# Mutations in a minibinder against an EthD domain-containing protein

The target is an EthD domain-containing protein from unclassified Candidatus Rokubacteria.

Target sequence: MIGQAVLAIWFGIDPAGLEDFDRWYARQHLPERLSVPGFLRGRRYAAVGEGPPFFTLYELDDGSVATSAAYLERLNHPTDWTRRVLPTFRHMLRNPYRRLAASPGDRWARHLATVRITPAAGHEPAVRRAHEGEALAALARQPGVVGAATYESDTGGGAVQTEERKLIGGAVQAATPFLALLELADSGGAAAVGEFWRAWGGRLAADVTVDVYRLLYGLSWLRPEA

Starting binder: MSIIEILIEILKSILSKKDKKKAKKLAKKLGKSLAKALLLLGKVHIKEMLKNFKDDGFGIFFIADDFTDEEFDIVSDAYVALREKVKKR

Predicted starting complex, target first:
């Protein structure tokens, strides 16, 4: 993982719009996002097994990128193609996240586990402390994990009404307060991740949702600011 | 030497001398995958991408499904090595 923040988006697409979404994301949307200052890498994933069918991840310089004037300018001036595609999104979960910790390296793995974590009431500081050190160290040692990063949602930023937000409609929800991202050598690593979180994190969390994704493609700058 | 040429050189150095045929085949496959990626990006954004490449920046469009799991791991390692080379310039 690179950068000090991510924008994480889980969603479905109306099947009738899927072909148009596929063309739009590669040809226009992903390059357009990466043209925003502070967007370092963008990745598209498809679900392996259950969970939201699609996941997209943007690695950012820091959390200020998600509220930057340059980013908001793009959100308020969607192209005609974007105006056609965004209404086909379904059940979107979307959060900017600030990075708490990361294992060394920036390797792309074929599979990614997304671990969405809701802390048990009153345990937010304990979950944060664990994600800053102990949980990351334990996750990075799990068999099949080749990279790990932990994040906390930027809940201090209010929802900004943008033209893109209006096009997606009312089904957009915030994701969980905490997120772990695990680069997996193969999809088999998901079982080990699930068992680890049940044993270690379950006392501190009210809910833990683990989904596994397979990388389809991505776009990266070779000289990210750092 | 272009960034893509450096990536191919790194890829070849990761593979042993015994795997010269495998290295050549994978380098060709990588070249086809990158060409496919440029077609996917479309005309509207190619100028913007090329402008960023000129400023010593380089965007790699990586299509994971073009590679087997073994090939993907090798290409991913080459990409990490390339990033470290570019980062140190």
């Amino acid at each position: 993982m690179i950068g000090q923040a991510v924008l994480a988006i889980w969603f479905g697409i109306d099947p009738a719009g899927l072909e148009d979404f596929d063309r739009w994301y590669a040809r226009q949307h992903l390059p357009e996002r990466l043209s925003v200052p502070g967007f370092l890498r963008g990745r598209r994933y498809a679900a392996v097994g259950e969970g939201p069918p699609f996941f997209t991840l943007y690695e950012l310089d820091d959390g200020s990128v998600a509220t930057s004037a340059a980013y908001l300018e793009r959100l308020n001036h969607p192209t005609d193609w974007t105006r056609r595609v965004l209404p086909t999104f379904r059940h979107m979960l979307r959060n900017p996240y600030r990075r708490l910790a990361a294992s060394p390296g920036d390797r792309w793995a074929r599979h990614l586990a997304t671990v969405r974590i809701t802390p048990a009431a009153g345990h937010e500081p304990a979950v944060r402390r664990a994600h800053e050190g102990e949980a990351l160290a334990a996750l990075a040692r799990q068999p099949g994990v080749v990279g790990a990063a932990t994040y906390e949602s930027d809940t201090g930023g209010g929802a900004v009404q943008t033209e893109e937000r209006k096009l997606i409609g009312g089904a957009v929800q915030a994701a969980t307060p905490f997120l772990a991202l695990l680069e997996l050598a193969d999809s088999g690593g998901a079982a080990a991740v699930g068992e680890f979180w049940r044993a270690w994190g379950g006392r501190l969390a009210a809910d833990v949702t683990v989904d596994v994704y397979r990388l389809l493609y991505g776009l990266s700058w070779l000289r990210p600011e750092a | 030497m272009s960034i893509i040429e450096i990536l191919i050189e790194i890829l070849k150095s990761i593979l042993s001398k015994k795997d010269k045929k495998k290295a050549k085949k994978l380098a060709k496959k990588l070249g086809k995958s990158l060409a496919k990626a440029l077609l996917l990006l479309g005309k509207v954004h190619i100028k913007e991408m090329l402008k960023n490449f000129k400023d010593d920046g380089f965007g790699i469009f990586f299509i994971a499904d073009d590679f087997t799991d073994e090939e993907f791991d090798i290409v991913s390692d080459a990409y990490v090595a390339l990033r470290e080379k570019v980062k140190k310039r």

All structures and outcomes here are computed predictions, not measurements, and real binding may differ.

## Trial 1: D69S

D69, in the binder's fourth helix, forms a salt bridge with target R110. Serine leaves predicted binding about the same, and the starting design remains the current lead. S69 only grazes R110, so the bridge seems dispensable, perhaps because the preceding binder loop also holds that arginine.

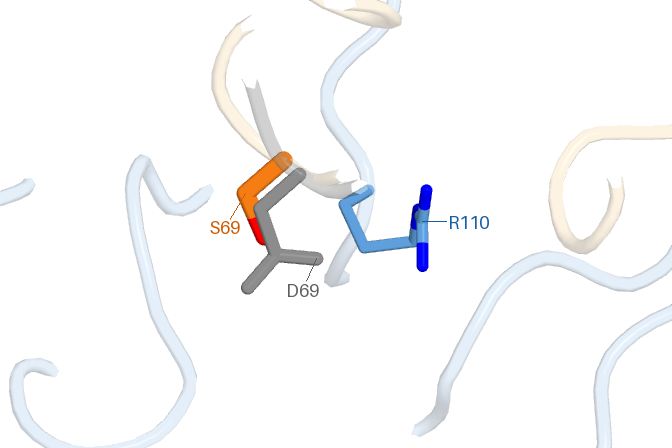
D69S beside target R110, with the old side chain gray, the new one orange and target residues blue. Only one of the repeated predictions is pictured each time, with dashes for its possible hydrogen bonds; the text goes by what most predictions agree on, which may be fewer bonds.

## Trial 2: F53Q + S76A

Binder F53, in the third helix, has no steady target contact, while S76, in the fourth, hydrogen-bonds to the backbone of target W108. The pair is predicted to strengthen binding and becomes the current lead. Q53 hydrogen-bonds to target R223 and the backbone of L34 and S35, and rests against S35 and W221. A76 gives up the serine's bond. The glutamine's polar network is the likelier source of the gain, though neither mutation is tested alone.

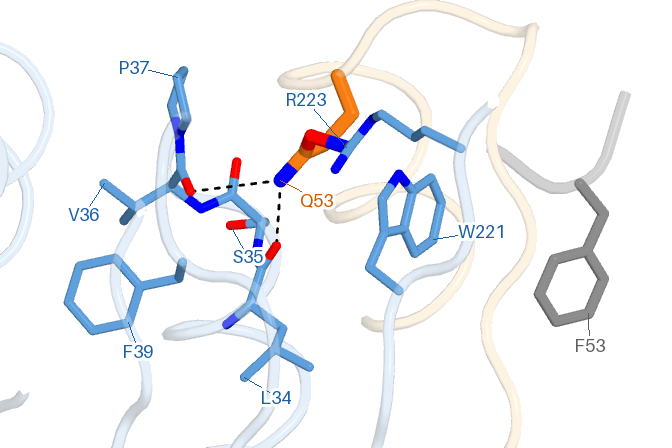
F53Q near target L34, S35, W221 and R223, with the old binder laid onto the new pose.

## Trial 3: F61E

F61, on the binder's strand, lies against target Y217 and L219. With glutamate here, the modelled interaction gets weaker, and the mutation is dropped. E61 merely brushes target G218 and L219, probably because a small, charged side chain cannot replace a ring on this hydrophobic surface.

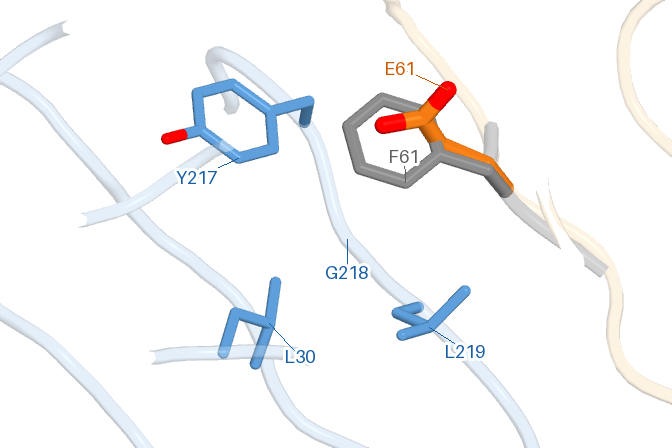
F61E beside target Y217, G218 and L219.

## Trial 4: Q53N + V86E

Binder Q53 links target L34, S35 and R223, and V86, in the fourth helix, touches target L222 and R223. This variant is far less likely to bind, by the model, and is discarded. It cannot be placed reliably on the target. Asparagine may be too short for the glutamine's bonds, or glutamate too polar beside L222.

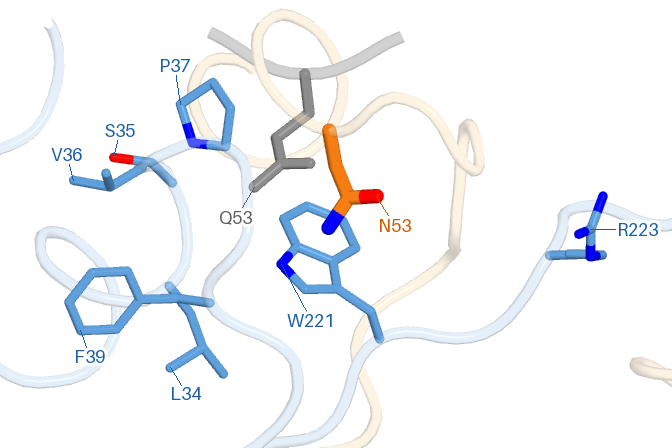
Q53N with target L34, S35, W221 and R223.

## Trial 5: D69Q

The binder's D69 still pairs with target R110. Glutamine performs about equally in silico, so the current lead is unchanged. Q69 replaces the salt bridge with a hydrogen bond, again suggesting that this position needs no charge.

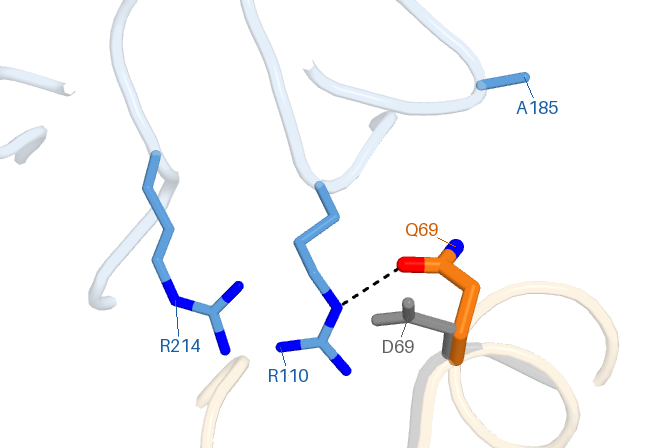
D69Q near target R110 and R214.

## Trial 6: A76G

Binder A76 makes only marginal contact with target W108. Predicted binding is essentially unchanged with glycine, and alanine stays. G76 just skims target R107, so the methyl group apparently contributes little in this design.

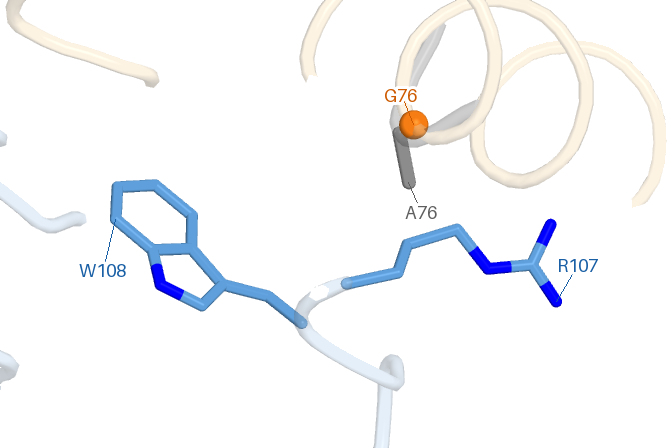
A76G beside target R107 and W108.

## Trial 7: G59L

G59, on the binder's strand, scarcely reaches target L219, S220 and W221. The leucine variant outperforms the current lead in silico and replaces it. L59 nestles against L219 and W221, likely covering hydrophobic surface that glycine leaves bare.

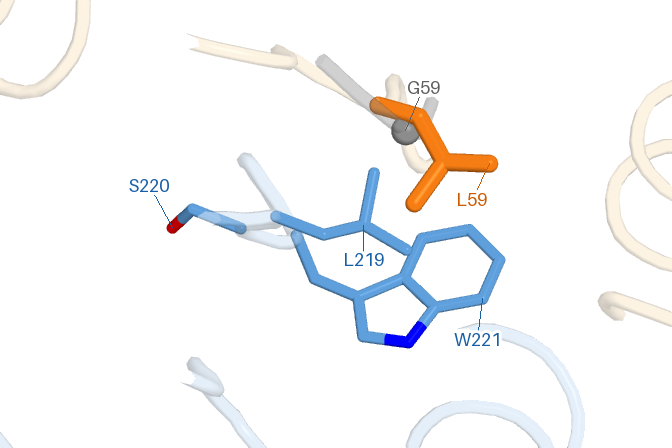
G59L with target L219, S220 and W221.

## Trial 8: A76T + L82I

In the current lead's fourth helix, A76 rests against target R107 and L82 against target L222. The variant is predicted to bind worse and is set aside. T76 touches W108 instead, and I82 still meets L222, so the contacts offer little explanation. Both new side chains branch at the beta carbon, which may suit the helix less well.

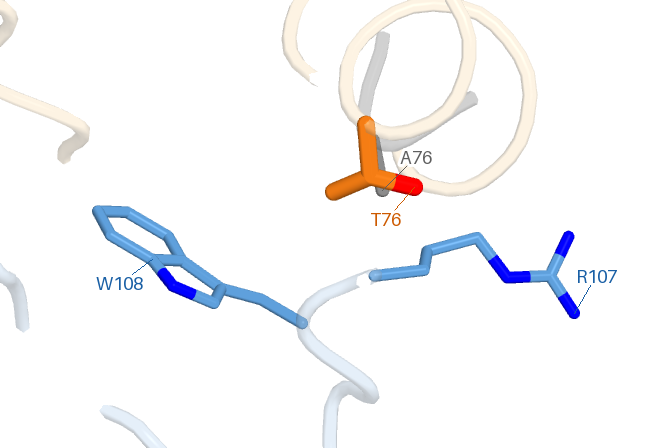
A76T beside target R107 and W108.

## Trial 9: L59Q + L82F

Binder L59 covers target L219 and W221, and L82 contacts target L222. Together the mutations are predicted to weaken binding, so both leucines stay. Q59 and F82 keep the same partners, but binder M49 loses touch with target L34 and W221, and binder V86 with L222. A polar amide on a hydrophobic patch, or a bulky ring crowding its neighbors, could be responsible.

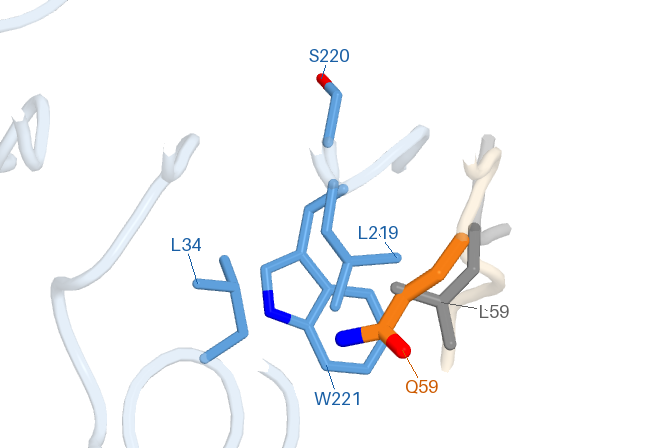
L59Q near target L34, L219 and W221.

## Trial 10: L40A + D56N

L40, in the binder's second helix, lightly touches target A26 and R27, while D56, in a binder loop, grazes target P224. The pair underperforms in silico and is not kept. A40 remains at the fringe of the same residues, and N56 brushes target R223. Such faint contacts do not explain the loss.

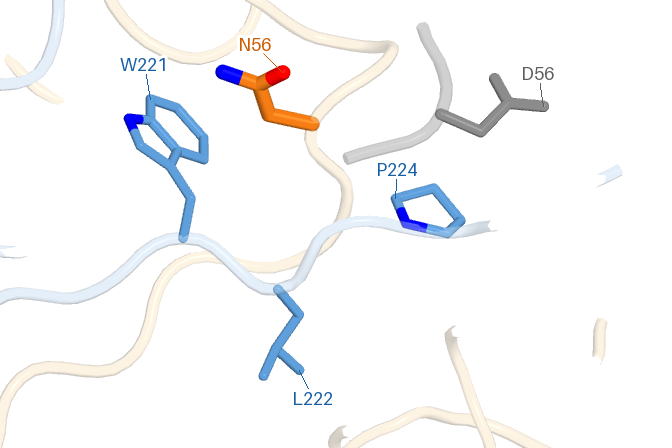
D56N near target W221, L222 and P224, with the old binder laid onto the new pose.

## Trial 11: L50Y + D69Q

Binder L50, in the third helix, leans on target W221, and D69 bridges to target R110. The modelled interaction gets stronger, making this the current lead. Y50 stays against W221, Q69 hydrogen-bonds to R110, and binder L41 and M49 now reach target L219. Since D69Q alone was neutral in an earlier design, the tyrosine probably supplies the gain, perhaps by offering the tryptophan a broader aromatic face.

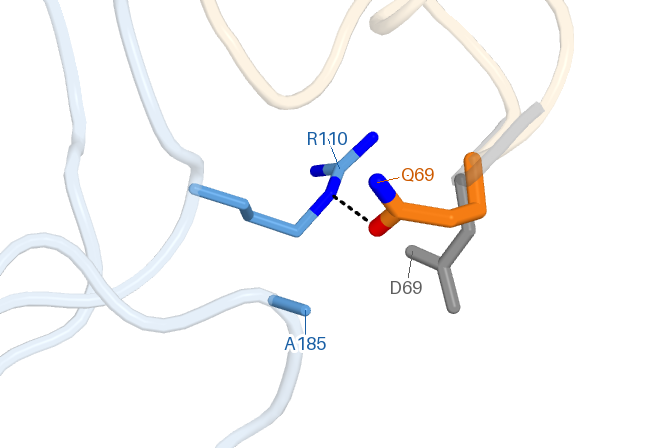
D69Q beside target R110 and A185.

## Trial 12: L40I + F58Y

Binder L40 now contacts target A26 and bonds to R27 through its backbone, while F58, on the binder's strand, pairs backbone to backbone with target L222. By the model, this variant is more likely to bind, and it becomes the current lead. I40 sits against both A26 and R27, and Y58 preserves the strand pairing. A closer fit at position 40 may help, but the two effects cannot be separated.

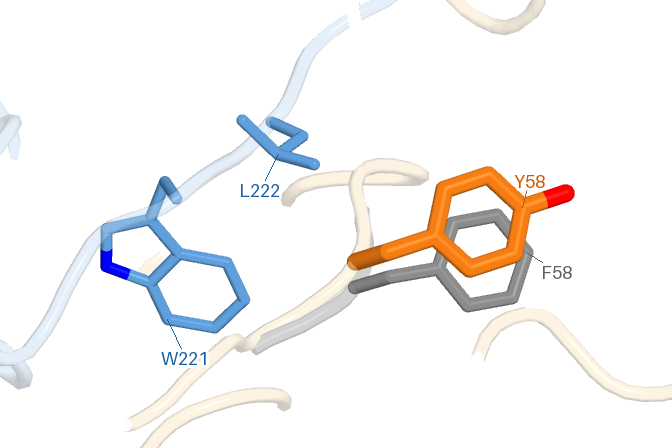
F58Y beside target W221 and L222.

## Trial 13: F67I + F72I

The backbone of F67, in a binder loop, hydrogen-bonds to target R110. F72, in the fourth helix, fits against target W108, A109, R110 and L215. The double mutant is predicted to bind far worse and is rejected. No dependable binding pose emerges. Isoleucine may fail to fill the space of the F72 ring, and the change at 67 may also unsettle the loop.

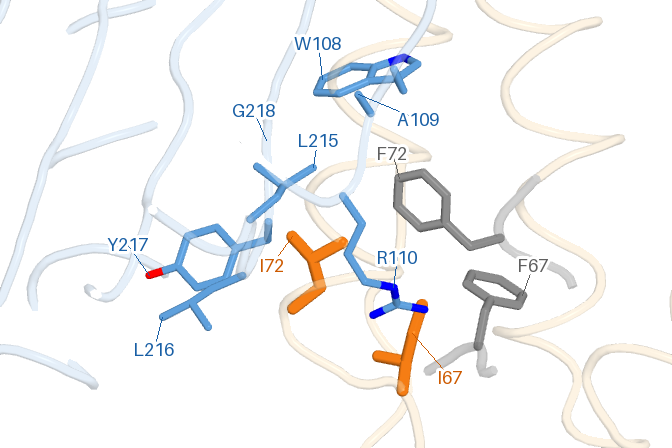
F67I + F72I near target W108, A109, R110 and L215, with the variant laid onto the earlier design's pose.

## Trial 14: E48Y + L59M

Binder E48, in the third helix, forms a salt bridge with target R74, and L59 lies on target L219 and W221. In silico, the variant underperforms by a wide margin, and the current lead stands. Y48 finds no steady partner, M59 keeps the leucine's partners, and binder I40, L41 and M49 all lose contacts. The broken bridge is a plausible cause, although the more flexible methionine may contribute.

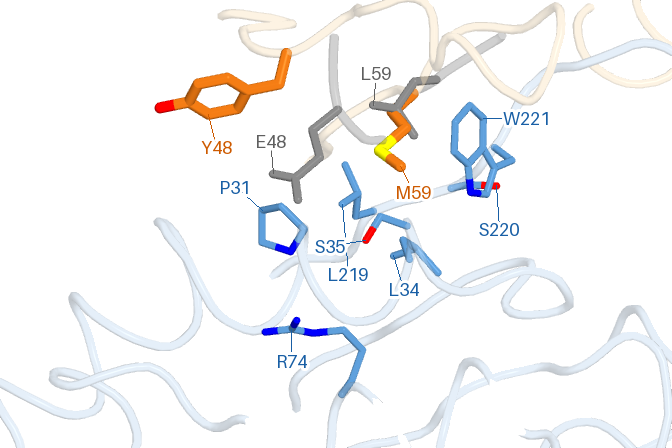
E48Y + L59M with target R74, L219 and W221.

## Trial 15: L41I

L41, in the binder's second helix, spans target P31 and L219. Isoleucine is predicted to weaken binding, so leucine is retained. I41 touches P31 but no longer L219, suggesting that side-chain shape matters here as well as hydrophobicity.

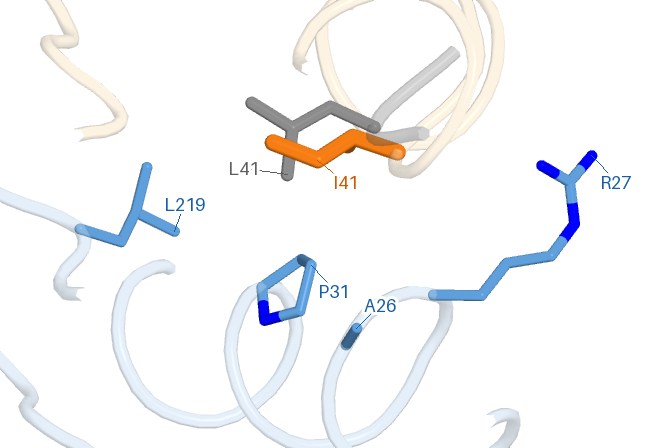
L41I near target P31 and L219.

## Trial 16: L41I + H45R

Binder L41 contacts target P31 and L219, and H45, in the third helix, hydrogen-bonds to the backbone of target R27. The modelled interaction gets much weaker, and the pair is dropped. Neither new residue holds a steady contact, and binder Q53 loses its bonds to the backbone of target L34 and V36. The loss exceeds that of L41I alone, implicating the arginine, whose length and positive charge may be unwelcome near target R27.

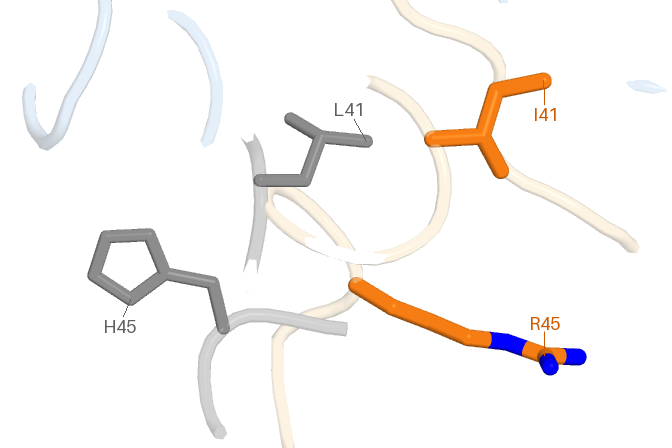
L41I + H45R, with the old binder laid onto the new pose and no target residue close enough to be drawn.

## Final design

The best design comes from trial 12 and carries L40I + L50Y + F53Q + F58Y + G59L + D69Q + S76A. It is predicted to bind far better than the starting design, with a confidently modelled interface.

Final binder: MSIIEILIEILKSILSKKDKKKAKKLAKKLGKSLAKALLILGKVHIKEMYKNQKDDGYLIFFIADDFTQEEFDIVADAYVALREKVKKR

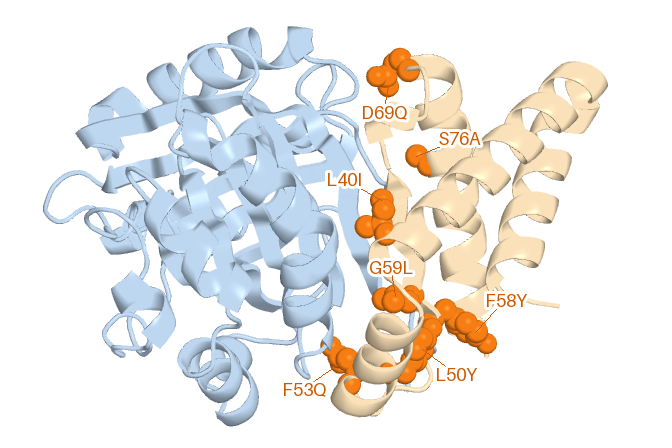
The final complex, with the target pale blue, the binder pale orange and side chains that differ from the start as orange spheres.

## What the target wants from a binder

The predictions favor a binder strand, here residues 58 to 64, whose backbone pairs with target L216, G218, S220 and L222, with hydrophobic side chains around it. Binder L59 and F61 cover target Y217, L219 and W221, supported by L41, M49 and Y50. In the fourth helix, F72 lies between target W108 and L215, while L82 and V86 cover target L222.

Around this core, the favored design has a glutamine at binder position 53 that reaches the target backbone near L34, a histidine at 45, and an acid at 48 facing target R74. Binder position 69 tolerates aspartate, serine or glutamine, and 76 accepts alanine or glycine.

The predictions disfavor glutamate at binder position 61, isoleucine at 41 and, at least alongside that isoleucine, arginine at 45. Shortening Q53, shrinking F67 or F72, replacing E48, L59 or L82, and charging V86 also call for caution, though those losses all come from paired mutations.